A tryptophan sits on one strand of the target, a bacterial acyl dehydratase, on a sheet surface where hydrophobic side chains mix with charged ones. The binder is a 70-residue minibinder that meets this surface with two helices and the loop between them. None of these binders has been made or assayed, so the structures and binding effects are all predictions.

Target sequence: MATRAANVPAARQTGGTVTLHFEDLAPGQTYDLGSVTIDETEMFEFARRFDPQPFHVDPVAAKDTPFGGIIASGWYTGSLFMRMYADAVLSNAASHGSPGCEEMRWLSPIRAGDVLRGWVTVFDVQPSSKRPDRGTAFMLGEFLRDGEAVFRIRYRGYFGRRKAATGRGSG

Starting binder, which serves as the first lead: MTREERWERADDEFNRLAARLVEQAREAAIAEGAKIFGKSNPPPSDEVRAIIARLIELKEFMDELERQAQ

The predicted pose of the binder on its target:
């Protein structure tokens, strides 16, 4: 199944192609992550490995839940968001990792066949006095289905600078 | 009011304003016809700047409450 192989992240290329540094990020900037159609096989594979609750893996049992049928794991949704963010933003960025997310919300059930559009908005940036080679960008992510948010995430990431703010090491 | 209750009120306001920011920023980007990587967004309006300022204030308030709980 070619779709299954395509969902495994490729190793990030290193060297030479970084075009997005901390200095390029500013509050108000918005990134279009593109769209994804929720694949039934993928959501089952994820749930069987990582979140095997009946309403994620058992179509018969799922009918007797408030969901009325199979829904995707919220953690699958978060993983898809991370993949699309990595592909659209981080692949050409001087990414220095992240301390985590402050909040993740699963706002509505997601089902096979749903089409989700992803967006990220930067709302704050902070240079680091302790790490002059990087800064922090603070971000709001979402997936929309038919214009309505079904997933939201508030998170932050570290991004390298082109040069240190008070570069002593460069001398 | 407890530290947890103050945090939850701030988080609720944050999430309402964040939804407004994301919607407005997205609509502006679409209106320009931009595929953006941070460079083709229009400058933020006064309303958007005010929302951003409040979001930053709420973030710092919540961060401080979390530090007090350590």
């Amino acid at each position: 199944m070619a779709t299954r192989a395509a969902n495994v992240p490729a190793a990030r290329q290193t060297g030479g192609t970084v075009t997005l540094h901390f200095e390029d990020l500013a509050p108000g900037q918005t990134y279009d992550l593109g769209s994804v159609t929720i694949d039934e096989t993928e959501m089952f594979e994820f749930a069987r490995r990582f979140d095997p609750q009946p309403f994620h893996v058992d179509p018969v049992a799922a009918k007797d839940t408030p969901f009325g049928g199979i829904i995707a794991s919220g953690w699958y949704t978060g993983s898809l968001f991370m993949r699309m963010y990595a592909d659209a933003v981080l692949s050409n960025a001087a990414s220095h990792g992240s301390p985590g997310c402050e909040e993740m919300r699963w706002l509505s059930p997601i089902r096979a066949g749903d089409v989700l559009r992803g967006w990220v908005t930067v709302f704050d940036v902070q240079p680091s006095s302790k790490r002059p080679d990087r800064g922090t960008a603070f971000m709001l992510g979402e997936f929309l289905r038919d214009g309505e948010a079904v997933f939201r995430i508030r998170y932050r990431g570290y991004f390298g600078r082109r040069k240190a703010a008070t570069g002593r090491g460069s001398g | 009011m407890t530290r947890e209750e103050r945090w939850e009120r701030a988080d609720d306001e944050f999430n309402r304003l964040a939804a407004r920011l994301v919607e407005q920023a997205r609509e502006a980007a679409i209106a320009e016809g931009a595929k953006i990587f941070g460079k083709s967004n229009p400058p933020p309006s006064d309303e958007v700047r005010a929302i951003i300022a409040r979001l930053i204030e709420l973030k710092e308030f919540m961060d401080e409450l979390e530090r007090q709980a350590q």

The first candidate is L55K, in binder helix 2, where the leucine rests against target F123. What L55K produces is much weaker predicted binding. The variant cannot be placed reliably on the target, so there are no new contacts to read, but a charge is probably costly against that aromatic ring. L55 stays.

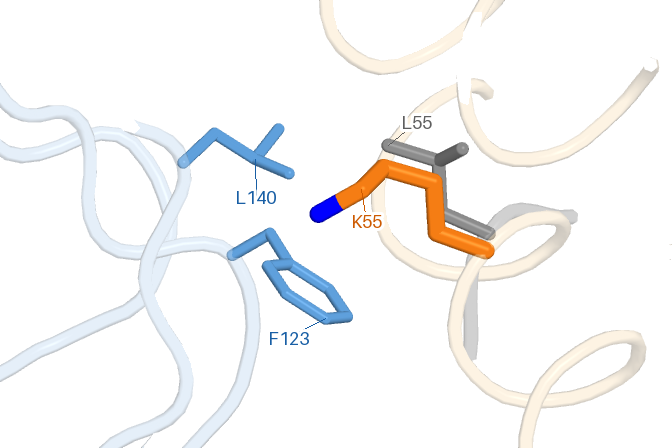
Binder edit L55K, laid onto the earlier pose, with the old side chain in gray, the new one in orange, and target F123 and L140 in blue. In every panel, a dashed line is a polar contact in that particular model; the text goes by what most predictions agree on, which may be fewer bonds.

Next come A18V and N41Q together. Binder A18, in helix 1, touches target L140, while loop residue N41 lies against target Q29 and T30 and hydrogen-bonds to the T30 backbone. With both applied, binding is predicted to be reduced. V18 reaches target F123 as well as L140, Q41 keeps only Q29, and binder F14 and L55 lose their contacts with L140 and F123, respectively. The valine may crowd its neighbours, though its effect is not isolated. Neither edit is kept.

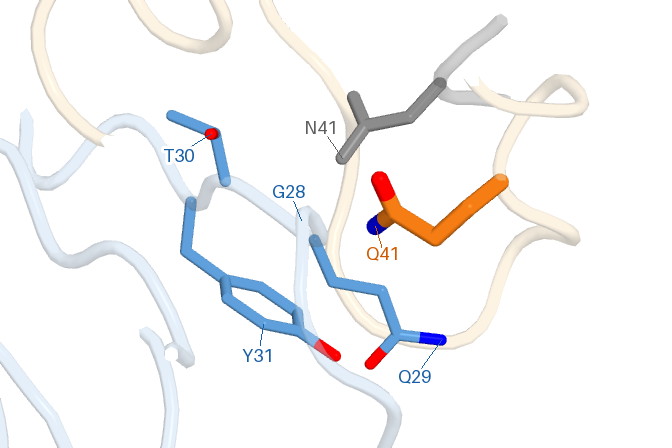
Binder edit N41Q beside target G28, Q29, T30 and Y31.

N41T changes that same asparagine, with its bond to target T30, on its own. Relative to the current lead, it barely alters the modelled association. T41 makes no lasting contact, which suggests that the asparagine's contacts are dispensable. The lead is unchanged.

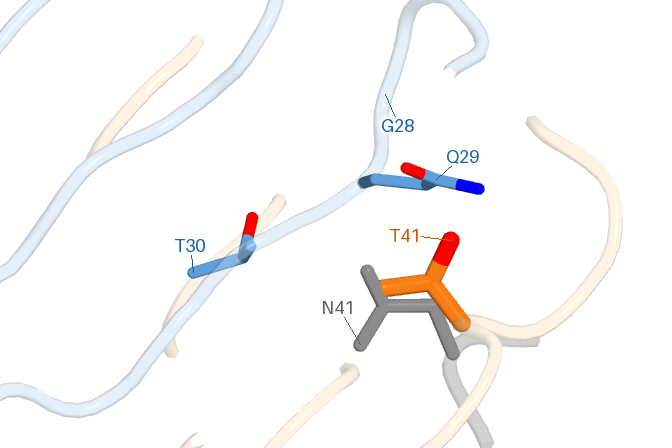
Binder edit N41T with target G28, Q29 and T30.

R26F replaces a helix 1 arginine that lies across target W119 and L144 and forms a salt bridge with target E142. From what the model says, this edit likely diminishes binding a great deal, and it is dropped. No dependable pose emerges. My inference is that arginine supplies both a greasy stem for the tryptophan and a charged tip for the glutamate, and phenylalanine cannot do both jobs.

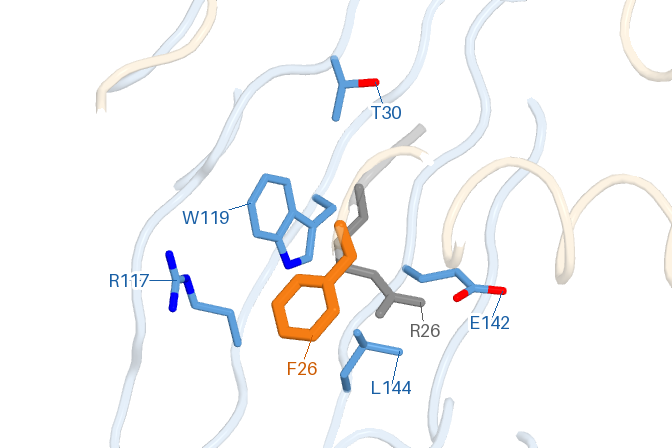
Binder edit R26F among target W119, E142 and L144.

V22L enlarges a helix 1 valine that touches target L140 and E142. With it in place, predicted binding is stronger than for the current lead. L22 keeps both contacts and adds target G141 and R152, while binder A25 settles onto target T121. The longer side chain seems to fill the space better, even though binder N15 loses a hydrogen bond to target R154. This candidate becomes the current lead.

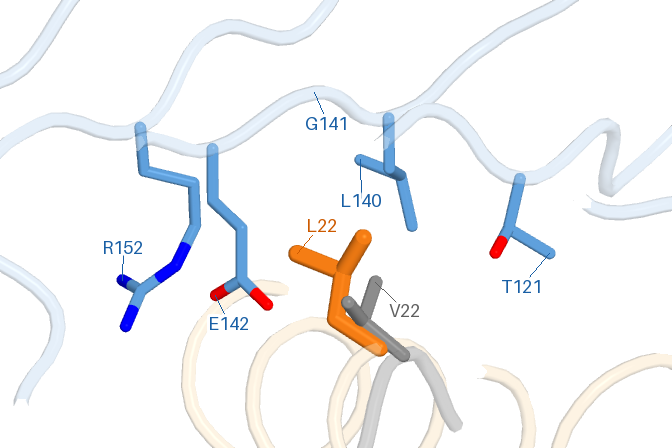
Binder edit V22L with target L140, G141, E142 and R152.

The following candidate pairs A19S with R26L. Binder A19 only grazes target R152, and R26 holds target W119, L144 and E142. With the pair tried, binding drops sharply, per the model. S19 gains a hydrogen bond to R152, but L26 keeps only W119, and binder L22 loses target G141 and R152. The missing salt bridge is a plausible cause, although the serine could contribute. Both edits are discarded.

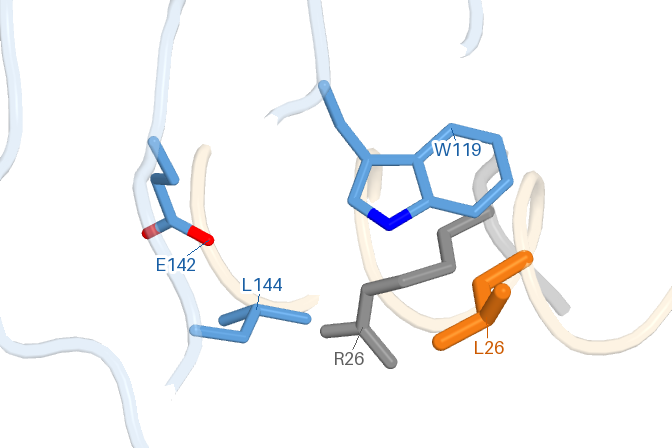
Binder edit R26L facing target W119, E142 and L144.

I56R puts a positive charge in helix 2, where the isoleucine leans on target D124. What it produces is essentially unaltered predicted binding. R56 keeps the contact and adds a salt bridge, perhaps of little value because binder K59 already pairs with that aspartate. I56 stays.

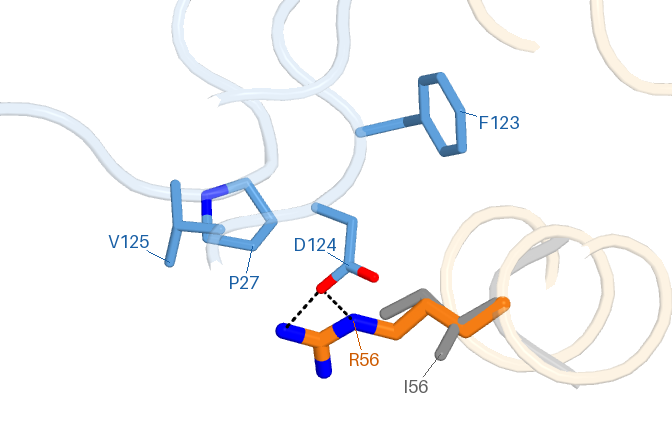
Binder edit I56R near target P27, F123 and D124.

F14M and A25V arrive together in helix 1. Binder F14 covers target F123, L140 and R154, and A25 touches target T121. With these applied, binding is expected to be greatly reduced. M14 retains only R154, while V25 adds target T30. Losing the ring's cover over the hydrophobic patch looks the likelier explanation, but the two edits cannot be separated, and neither is carried forward.

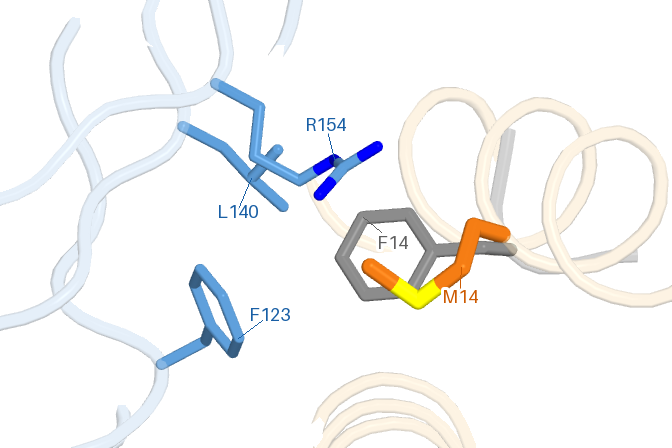
Binder edit F14M over target F123, L140 and R154.

M62L alters a helix 2 methionine that just brushes target R154. Compared with the current lead, the computed association is about the same. The leucine is equally peripheral, which probably explains the result, and M62 remains.

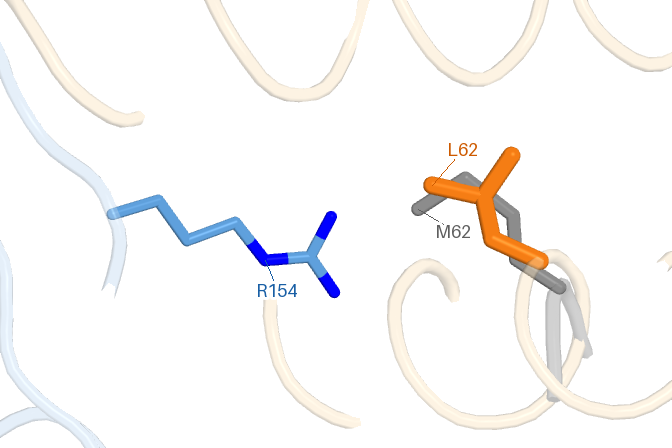
Binder edit M62L next to target R154.

Another candidate combines A25R and D63E. In the current lead, A25 touches target T121, and D63, in helix 2, has no persistent partner. According to the model, the combination likely enhances binding. R25 lies along target T30 and T121 and hydrogen-bonds to the backbone of target G28, while E63 forms a salt bridge with target R156. Extra reach may help at both positions, so neither gets sole credit. Both join the current lead.

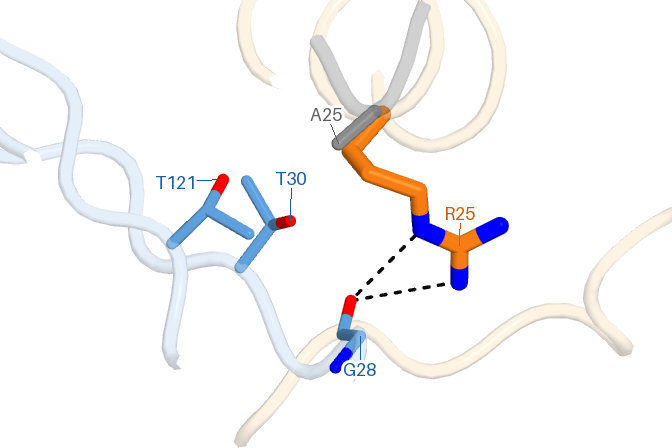
Binder edit A25R with target G28, T30 and T121.

R26M and L55I change the arginine on target W119, L144 and E142 and the leucine on target F123. With both in place, modelled binding is weaker than for the current lead. M26 preserves the W119 and L144 contacts and I55 still meets F123, so the evident loss is the E142 salt bridge. That fits the other replacements at position 26, though isoleucine's different shape may also matter. The pair is set aside.

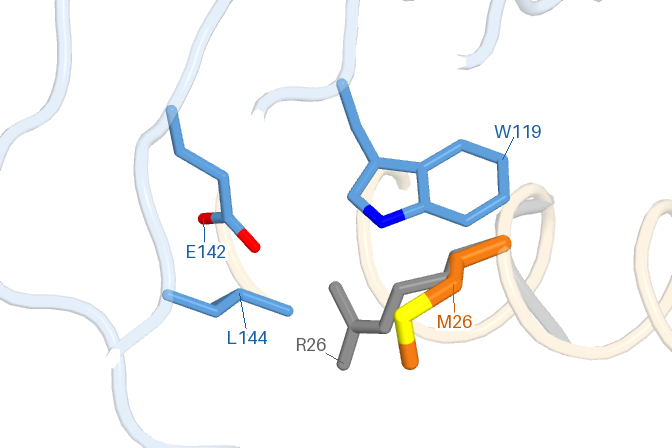
Binder edit R26M against target W119, E142 and L144.

K39L swaps a loop lysine that hydrogen-bonds to the backbone of target D24 and rests on target Q29 and Y31. When it is tried, binding holds steady, per the model. L39 touches D24, and binder N41 regains its bond to the target T30 backbone, so the loop may be trading one contact for another. K39 stays.

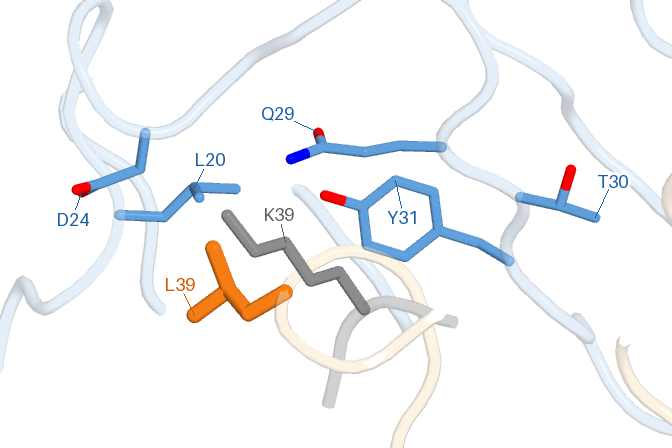
Binder edit K39L among target L20, D24, Q29 and Y31.

F37G removes a loop phenylalanine that touches target A88. What it produces is tighter predicted binding. G37 makes a backbone-to-backbone hydrogen bond with target D32, and binder R25 now also presses on target G28. Glycine's flexibility plausibly lets the loop line up with the target strand. The edit enters the current lead.

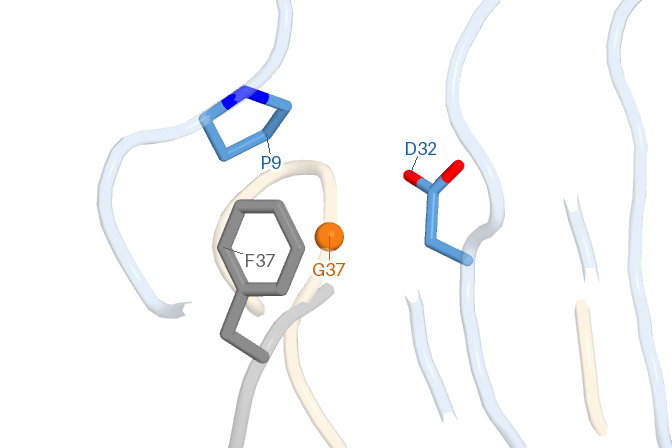
Binder edit F37G, with the old binder laid onto the new pose, near target P9 and D32.

I56V trims the isoleucine that sits against target D124. With it applied, binding is expected to be maintained. V56 still touches D124, and binder D11 recovers a salt bridge with target R154. Taken with I56R, this suggests a tolerant position. I56 is retained.

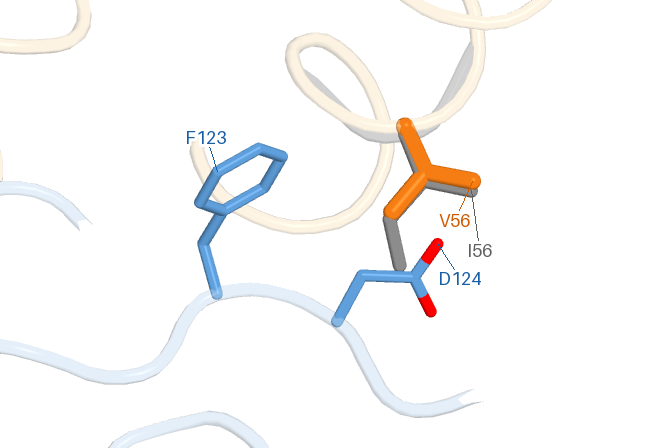
Binder edit I56V beside target F123 and D124.

D11N and G38K come as a pair. Binder D11, in helix 1, sits near the like charge of target E103, and loop residue G38 shares a backbone hydrogen bond with target D32. Relative to the current lead, the pair strengthens the predicted association. N11 hydrogen-bonds to target E103 and R154, and binder N15 regains its bond to R154. K38 loses the D32 bond and only skims target T30 and Y31, while binder I36 picks up target G34. Relief of charge repulsion is an appealing explanation, but a shift in the loop could also help. Both edits are kept.

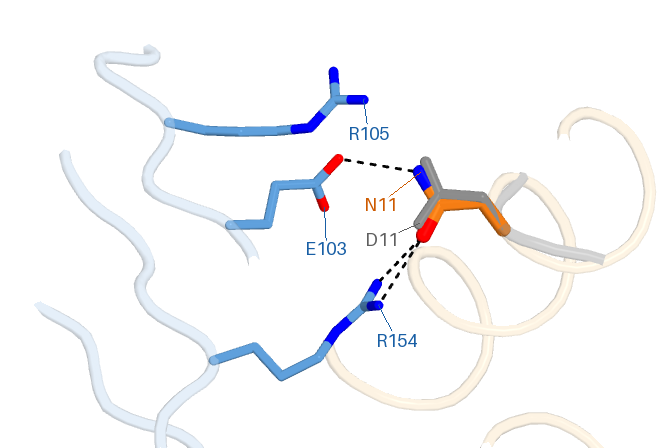
Binder edit D11N with target E103, R105 and R154.

The best design of the series carries D11N, V22L, A25R, F37G, G38K and D63E. It is predicted to bind far better than the start, with a confidently modelled interface.

Its sequence: MTREERWERANDEFNRLAARLLEQRREAAIAEGAKIGKKSNPPPSDEVRAIIARLIELKEFMEELERQAQ

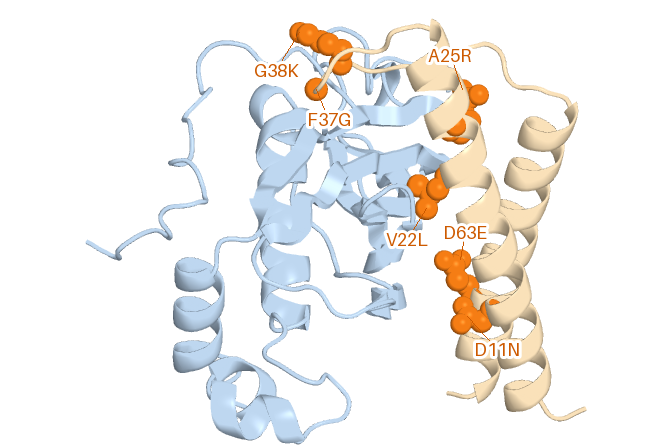
The whole final complex, with the target in pale blue, the binder in pale orange and the side chains that differ from the start as orange spheres.

For this target, the predictions favor a closely fitted hydrophobic centre over target F123 and L140: an aromatic ring at binder position 14, leucines at 22 and 55, and probably a small residue at 18. They also favor arginine at binder position 26, where it can both cover target W119 and pair with target E142.

Around that centre, the favored binder has glycine at 37 for backbone pairing with target D32. On the evidence of paired edits, it also has a neutral amide at 11 between target E103 and R154, arginine at 25 reaching target G28, and glutamate at 63 facing target R156. Binder positions 39, 41, 56 and 62 appear to tolerate the single edits tried. The things to avoid are a charge at 55, an uncharged replacement at 26 and, less certainly, losing the ring at 14 or adding bulk at 18.